User: How can a small protein grip a surface that mixes hydrocarbon side chains with charged ones? My target is a predicted transcriptional regulator from Eubacteriales, possibly just one domain of it.

Target sequence: MRVDRIYLIAKMAEKDMTLKRLCSITGVSRATLSAVRNGKKCSEDTGRKIAAALGVDVAEIVEMGE

Starting minibinder: SKRKEAENLLEKAKKLYLEAVILARKKKNKKARKKLYESADLLAKITEIVHEWLEDSDDFEAAAKIIKTAKKILAGLQKTMAIINQ

Structure prediction before any mutation:
């Protein structure tokens, strides 16, 4: 899946969520989260972990056409 | 300084956003989308710079003002992307 990176960046800013804290909550590596924020595809499991950390449904973070 | 760096990136992000709006109005959606992503990348860097800045200082009010502006630009990016994707 590909995450809507504009939505991701906006939601992180809204929640005052750092990349460091997102790594801590999700257990996903900083390299993977940085790549996702730069538009790289990730596993559905990674996407679900990001959504859970942000308190949103995974469908809200999926880029259109995924 | 961290503050100056964040302010410079914020100005660049705003300019890229306004350029994207103009391109979207002209139906140049591929070019507009590219500018939106460039702006978003700068805004993400701003949030990290602000966190580093606040590790070494108590400039919470100045930092909050920069983040507030960054959030406004991000909302504009989301609206413009939604228009492009209609």
């Amino acid at each position: 899946m590909r995450v809507d990176r504009i939505y991701l960046i906006a939601k992180m800013a809204e929640k005052d969520m750092t990349l460091k804290r997102l790594c801590s909550i999700t257990g996903v590596s900083r390299a993977t989260l940085s790549a996702v924020r730069n538009g790289k595809k990730c596993s559905e499991d990674t996407g679900r972990k990001i959504a859970a950390a942000l308190g949103v449904d995974v469908a809200e973070i999926v880029e259109m056409g995924e | 300084s961290k503050r100056k760096e964040a302010e410079n990136l914020l100005e660049k992000a705003k300019k890229l956003y306004l350029e994207a709006v103009i391109l979207a109005r002209k139906k140049k959606n591929k070019k507009a989308r590219k500018k939106l992503y460039e702006s978003a990348d700068l805004l993400a860097k701003i949030t990290e710079i602000v966190h580093e800045w606040l590790e070494d200082s108590d400039d919470f009010e100045a930092a909050a003002k920069i983040i507030k502006t960054a959030k406004k630009i991000l909302a504009g990016l989301q609206k413009t992307m939604a228009i492009i994707n209609q």

Advisor: It has to cover nonpolar groups without stranding charges away from water. All structures and outcomes here are computed predictions, judged at the interface, and none is measured.

On the binder's second helix, Tyr37 rests on target Arg5 and Ile6, Ala44 meets Ile9 and Arg37, Glu48 forms a salt bridge with Arg37, and His51 touches Thr18. On its third, Lys71 lies against target Ala13, Leu74 against Ile9 and Ala10, and Leu77 against Ile6.

User: Does binding get better or worse with binder substitutions Ala44His/Lys71Trp?

Advisor: Much worse, the predictions say. The variant has no reliable docked position. A ring may not fit where Ala44's methyl meets target Ile9 and Arg37, though tryptophan beside target Ala13 could also be responsible. The starting design remains the running best.

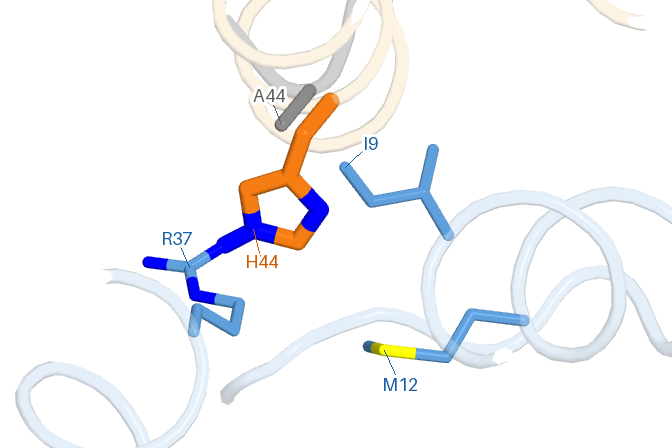
Ala44His near target Ile9, Met12 and Arg37, with the old side chain gray, the new one orange and target residues blue. The close-ups each come from a single predicted structure, whose polar contacts are dashed; the text goes by what most predictions agree on, which may be fewer bonds.

User: Would Ala44Val/Glu48Arg be a stronger or weaker candidate?

Advisor: Far weaker, it seems, and its placement is uncertain. Arginine puts a positive charge where glutamate paired with target Arg37, suggesting repulsion, while branched valine may crowd target Ile9. Neither is carried forward.

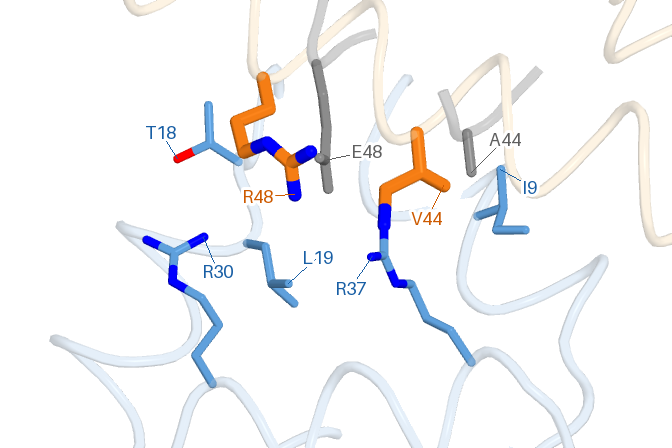
Ala44Val/Glu48Arg with target Ile9, Thr18, Leu19, Arg30 and Arg37.

User: Is Glu48Tyr/Leu74Asn a favourable change?

Advisor: No, it is predicted to be very unfavourable, with no dependable binding geometry. Tyrosine cannot form the salt bridge to target Arg37, and asparagine offers a polar amide to target Ile9 and Ala10, where leucine offered hydrocarbon. Either loss could matter.

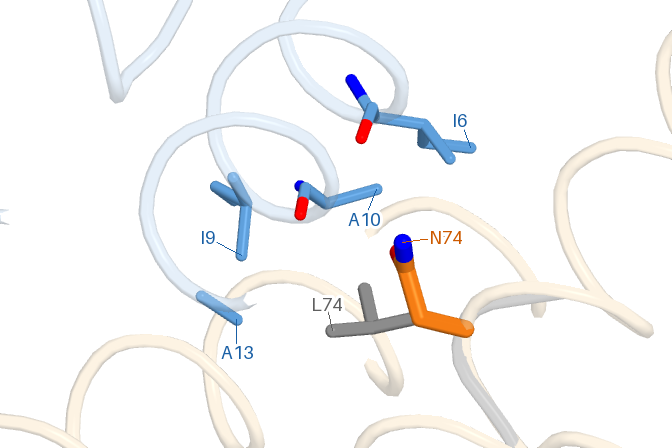
Leu74Asn, overlaid on the earlier design's pose, near target Ile6, Ile9, Ala10 and Ala13.

User: Should Leu36Tyr/Gln78Phe be avoided?

Advisor: Yes, predicted binding drops sharply. Binder Leu36 only grazes target Ile6, and Gln78 skims Ile6, Tyr7 and Ala10. Aromatic rings might be too large for these edges, but no convincing complex emerges to show it.

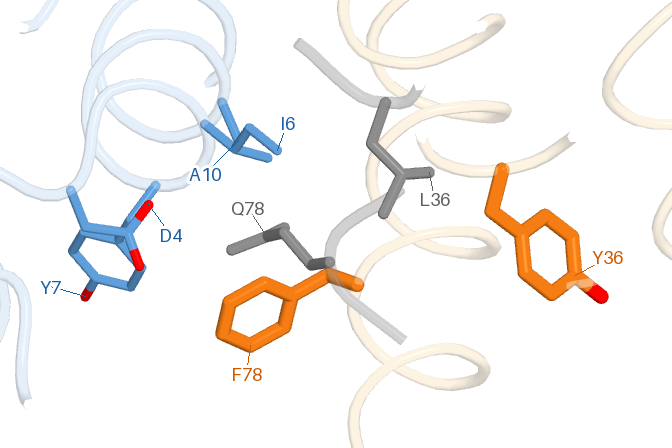
Leu36Tyr/Gln78Phe near target Asp4, Ile6, Tyr7 and Ala10.

User: Does Thr47His/Lys68Ser bring stronger binding than the running best?

Advisor: Yes, stronger binding is predicted. Binder Thr47 had no lasting contact, whereas histidine reaches a target loop, lying against Asp16 and Met17 and hydrogen-bonding to Asp16. Its ring offers both a flat packing surface and polar nitrogens. Position 68 stays off the interface, so histidine is the likelier contributor, though it is not tested alone. This variant becomes the running best.

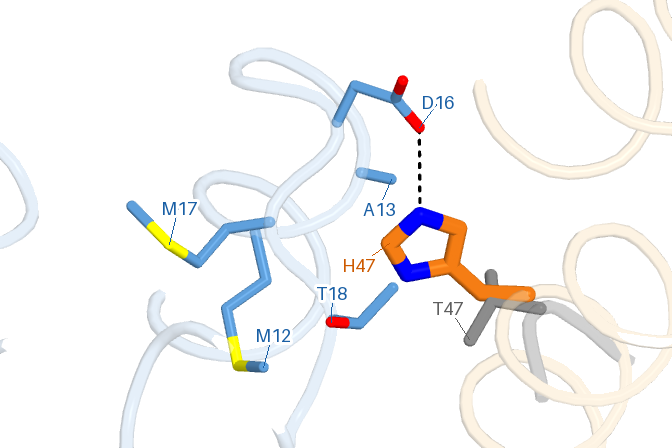
Thr47His beside target Met12, Ala13, Asp16, Met17 and Thr18.

User: Is binding better or worse with Tyr37Leu/Glu48Asp?

Advisor: Most likely much worse. Leucine still touches target Arg5 and Ile6, and aspartate still pairs with Arg37. However, the shorter acid lacks the hydrogen bond that Glu48 makes to the target's Leu19 backbone in the running best. Binder His47 also loses its bond to target Asp16 while gaining contact with Ala13. Reach may matter as well as charge, although losing the tyrosine ring could contribute.

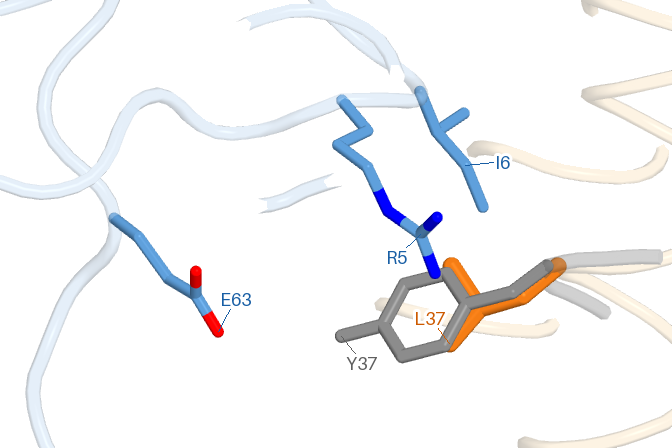
Tyr37Leu near target Arg5, Ile6 and Glu63.

User: Would Leu36Arg/Leu74Gln make a stronger or weaker candidate?

Advisor: Much weaker, it appears, with no trustworthy pose. Glutamine brings a polar group to the nonpolar target Ile9 and Ala10, and arginine adds charge near target Ile6. Both may be poor matches, so the running best keeps its leucines.

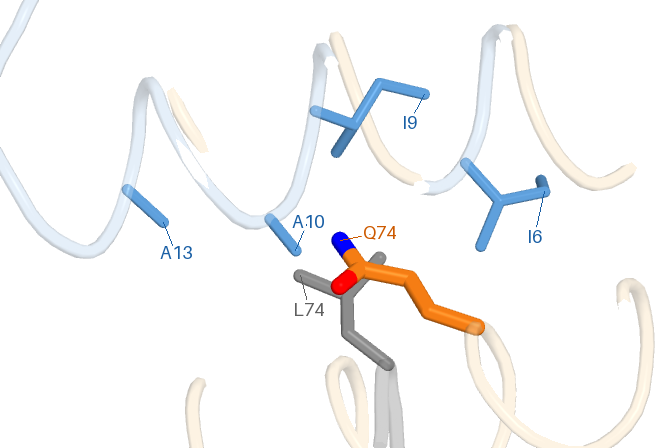
Leu74Gln facing target Ile6, Ile9, Ala10 and Ala13.

User: Is His47Phe/Glu48Gln favourable for binding?

Advisor: No, it is computed to be strongly unfavourable, and the docking is unresolved. Phenylalanine keeps a ring but cannot hydrogen-bond to target Asp16. Glutamine keeps glutamate's length but has no charge to pair with target Arg37. Similar shapes are apparently not enough, at least when both change together.

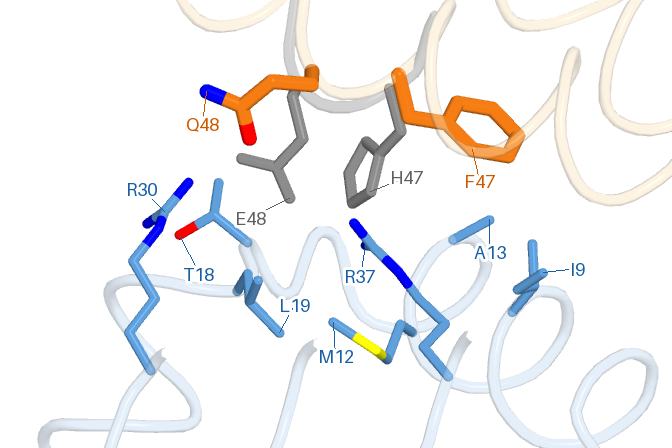
His47Phe/Glu48Gln among target Ile9, Met12, Ala13, Thr18, Leu19, Arg30 and Arg37.

User: Should I avoid Leu74Ile/Leu77Pro?

Advisor: Yes, modelled binding falls steeply and the binder finds no clear position. Proline lacks a backbone NH and may distort the third helix where Leu77 covers target Ile6. That leaves it uncertain whether isoleucine alone could serve against target Ile9 and Ala10.

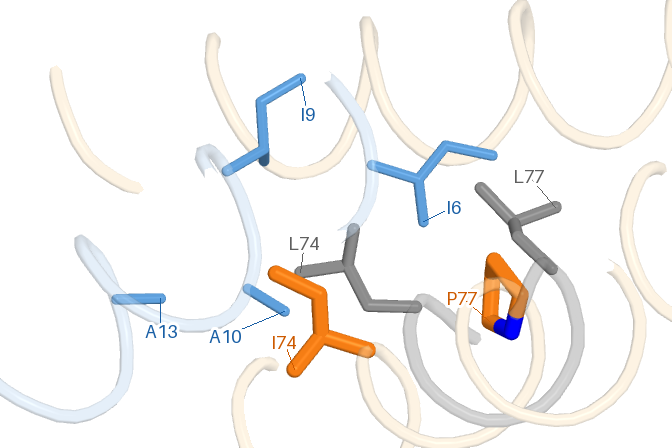
Leu74Ile/Leu77Pro opposite target Ile6, Ile9, Ala10 and Ala13.

User: Does Asp41Ser/Lys45Asp bind more strongly than the running best?

Advisor: Yes, it is expected to. Binder Lys45 had no persistent partner, but aspartate forms a salt bridge with target Arg37, joining Glu48. Replacing a positive charge with a negative one beside that arginine plausibly helps. Serine brushes target Ile9 and Asn38 as Asp41 did, and its share is unknown. Both substitutions enter the running best.

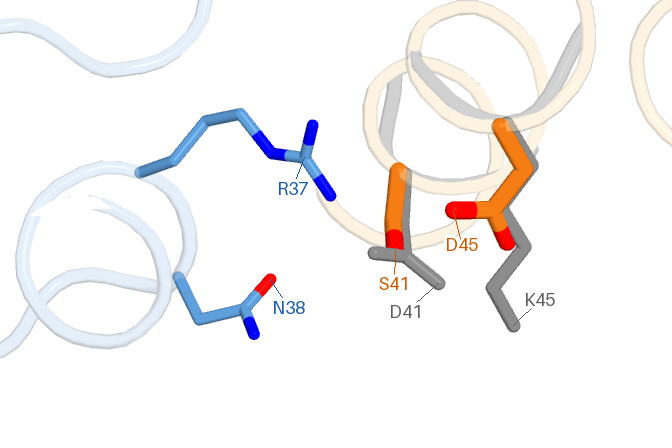
Asp41Ser/Lys45Asp beside target Arg37 and Asn38.

User: Does Ile46Val/Ile67Leu make binding worse or better?

Advisor: Better, most likely. Neither position holds a contact with the target, before or after. Elsewhere, binder His47 and His51 give up hydrogen bonds to target Asp16; His47 now bonds to the Met17 backbone, and His51 rests against Asp16. Altered packing within the binder may reposition them, but the contacts do not clearly explain the gain. This is the new running best.

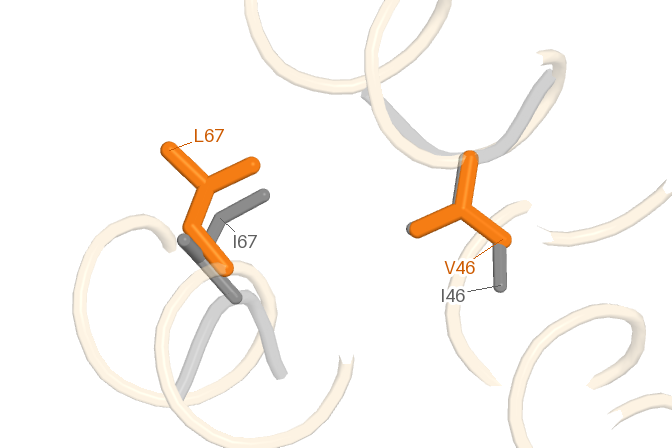
Ile46Val/Ile67Leu, with no target residue near enough to draw.

User: Would His47Lys/Lys71Phe be a weaker or stronger candidate?

Advisor: Far weaker, it seems, without a credible docked structure. Lysine could in principle pair with target Asp16, but it lacks the ring that lies against Asp16 and Met17 and bonds to the Met17 backbone. Phenylalanine may also sit poorly against target Ala13. The effects cannot be separated.

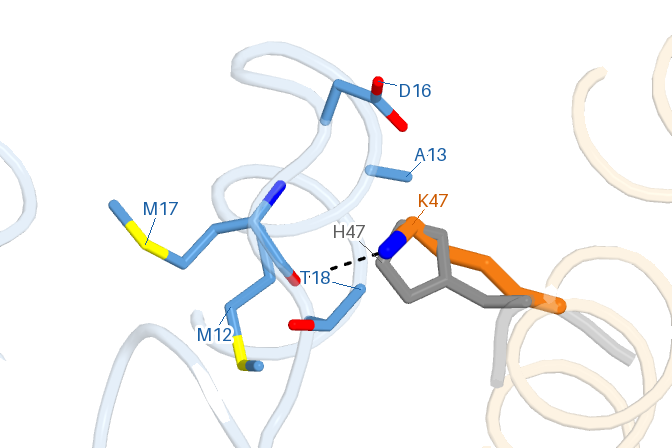
His47Lys near target Met12, Ala13, Asp16, Met17 and Thr18.

User: Is Tyr37Met/Leu74Gly a favourable change?

Advisor: No, the prediction is markedly unfavourable. Methionine retains contact with target Arg5 and Ile6, but glycine loses Ile9 and hardly reaches Ala10. Binder Leu77 leaves target Ile6, and His47 loses its Met17 backbone bond. New contacts, from binder Gln78 to target Ala10 and from His47 to Ala13 and Thr18, apparently fail to compensate. Glycine probably leaves a gap and may loosen the helix.

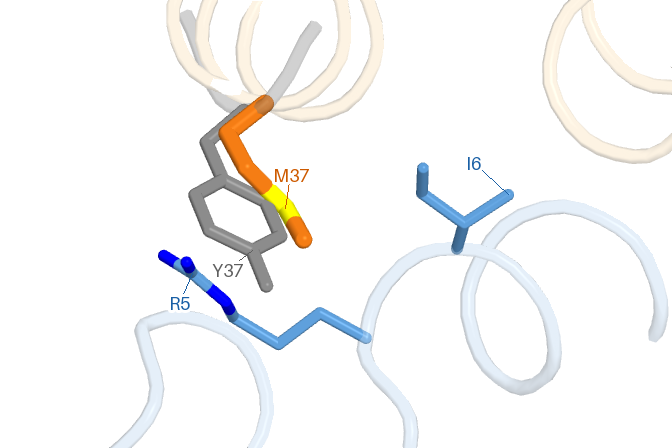
Tyr37Met against target Arg5 and Ile6.

User: Should Glu48Lys/Leu74Phe be avoided?

Advisor: Yes, computed binding drops heavily, and no settled pose remains. In the running best, Glu48 lies along target Thr18 and Leu19, bonds to the Leu19 backbone and pairs with Arg37. Lysine reverses that charge. Phenylalanine is nonpolar but may be the wrong shape for target Ile9 and Ala10.

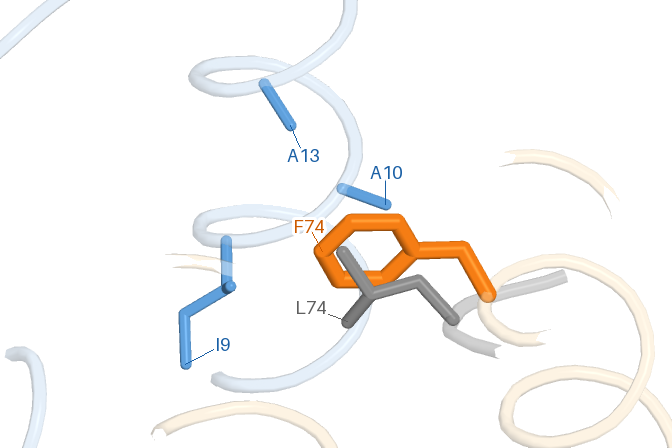
Leu74Phe beside target Ile9, Ala10 and Ala13.

User: Does Tyr37Glu/His51Ile bring stronger binding than the running best?

Advisor: No, predicted binding weakens greatly. Glutamate gains a salt bridge with target Arg5 but loses Ile6, as does binder Leu77. Isoleucine keeps target Thr18 and loses Asp16. Binder His47 picks up target Ala13 and Thr18 while dropping its Met17 backbone bond. An exposed salt bridge may be too little return for these losses.

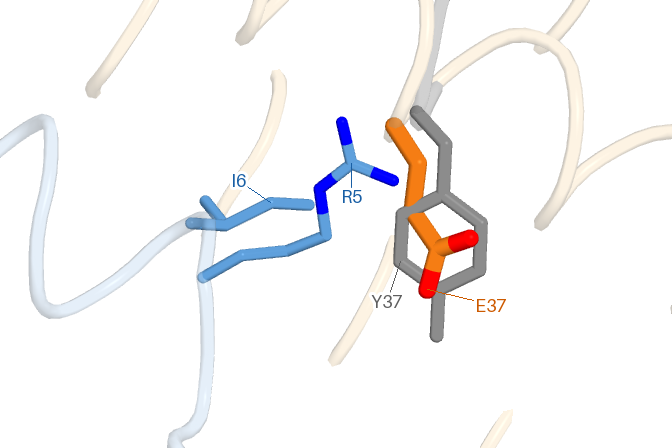
Tyr37Glu next to target Arg5 and Ile6.

User: Is binding worse or better with Lys71Asn/Gln78Trp?

Advisor: Much worse, most likely. Tryptophan settles on target Ile6 and Tyr7, which glutamine only skimmed, but the shorter asparagine scarcely reaches Ala13. Binder Leu77 loses target Ile6, and His47 gains Ala13 but loses the Met17 backbone bond. The large ring may displace existing packing, or lysine's long hydrocarbon stem may be missed.

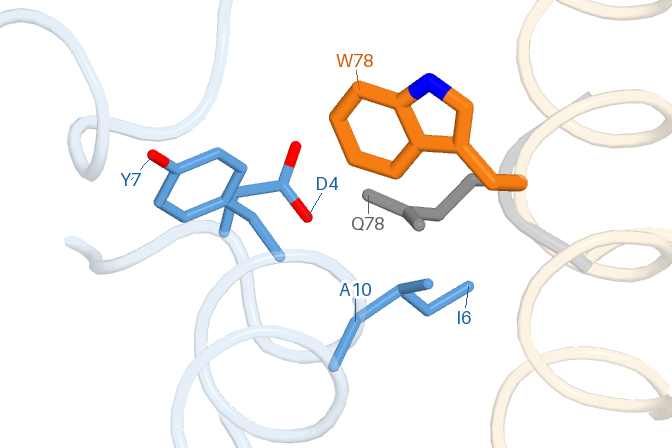
Gln78Trp near target Asp4, Ile6, Tyr7 and Ala10.

User: Which design is best overall?

Advisor: The one carrying Asp41Ser/Lys45Asp/Ile46Val/Thr47His/Ile67Leu/Lys68Ser. It is predicted to bind far better than the start, with a confidently modelled interface.

Final sequence: SKRKEAENLLEKAKKLYLEAVILARKKKNKKARKKLYESASLLADVHEIVHEWLEDSDDFEAAAKILSTAKKILAGLQKTMAIINQ

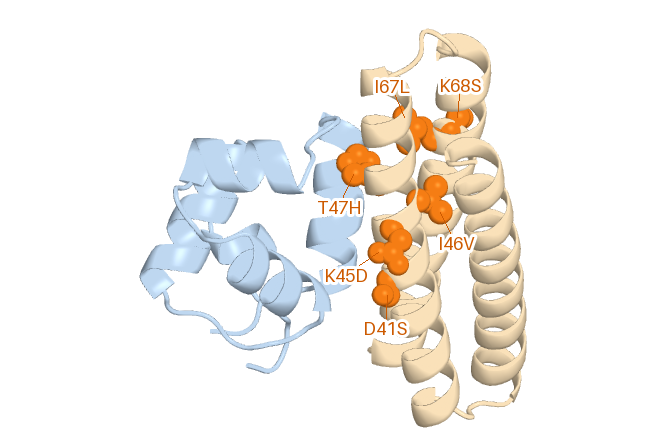
The final complex, with the target pale blue, the binder pale orange and side chains that differ from the start as orange spheres.

User: What does this target want from a binder?

Advisor: The predictions favor close packing along the target helix bearing Ile6, Ile9, Ala10 and Ala13. The binder supplies it with aromatic Tyr37, small Ala44, aliphatic Leu74 and Leu77, and long-chained Lys71. They also favor acids around target Arg37: Asp45, and Glu48, which is long enough to bond to the Leu19 backbone too. Against the target loop from Asp16 to Thr18, they favor histidines at binder positions 47 and 51, whose rings can both pack and hydrogen-bond.

They disfavor variants that shorten, neutralize or reverse the acid at binder position 48, replace Tyr37 or Leu74, enlarge Ala44, put large rings at 71 or 78, or introduce proline into the third helix. Since every substitution comes paired with another, these preferences for individual positions remain inferences.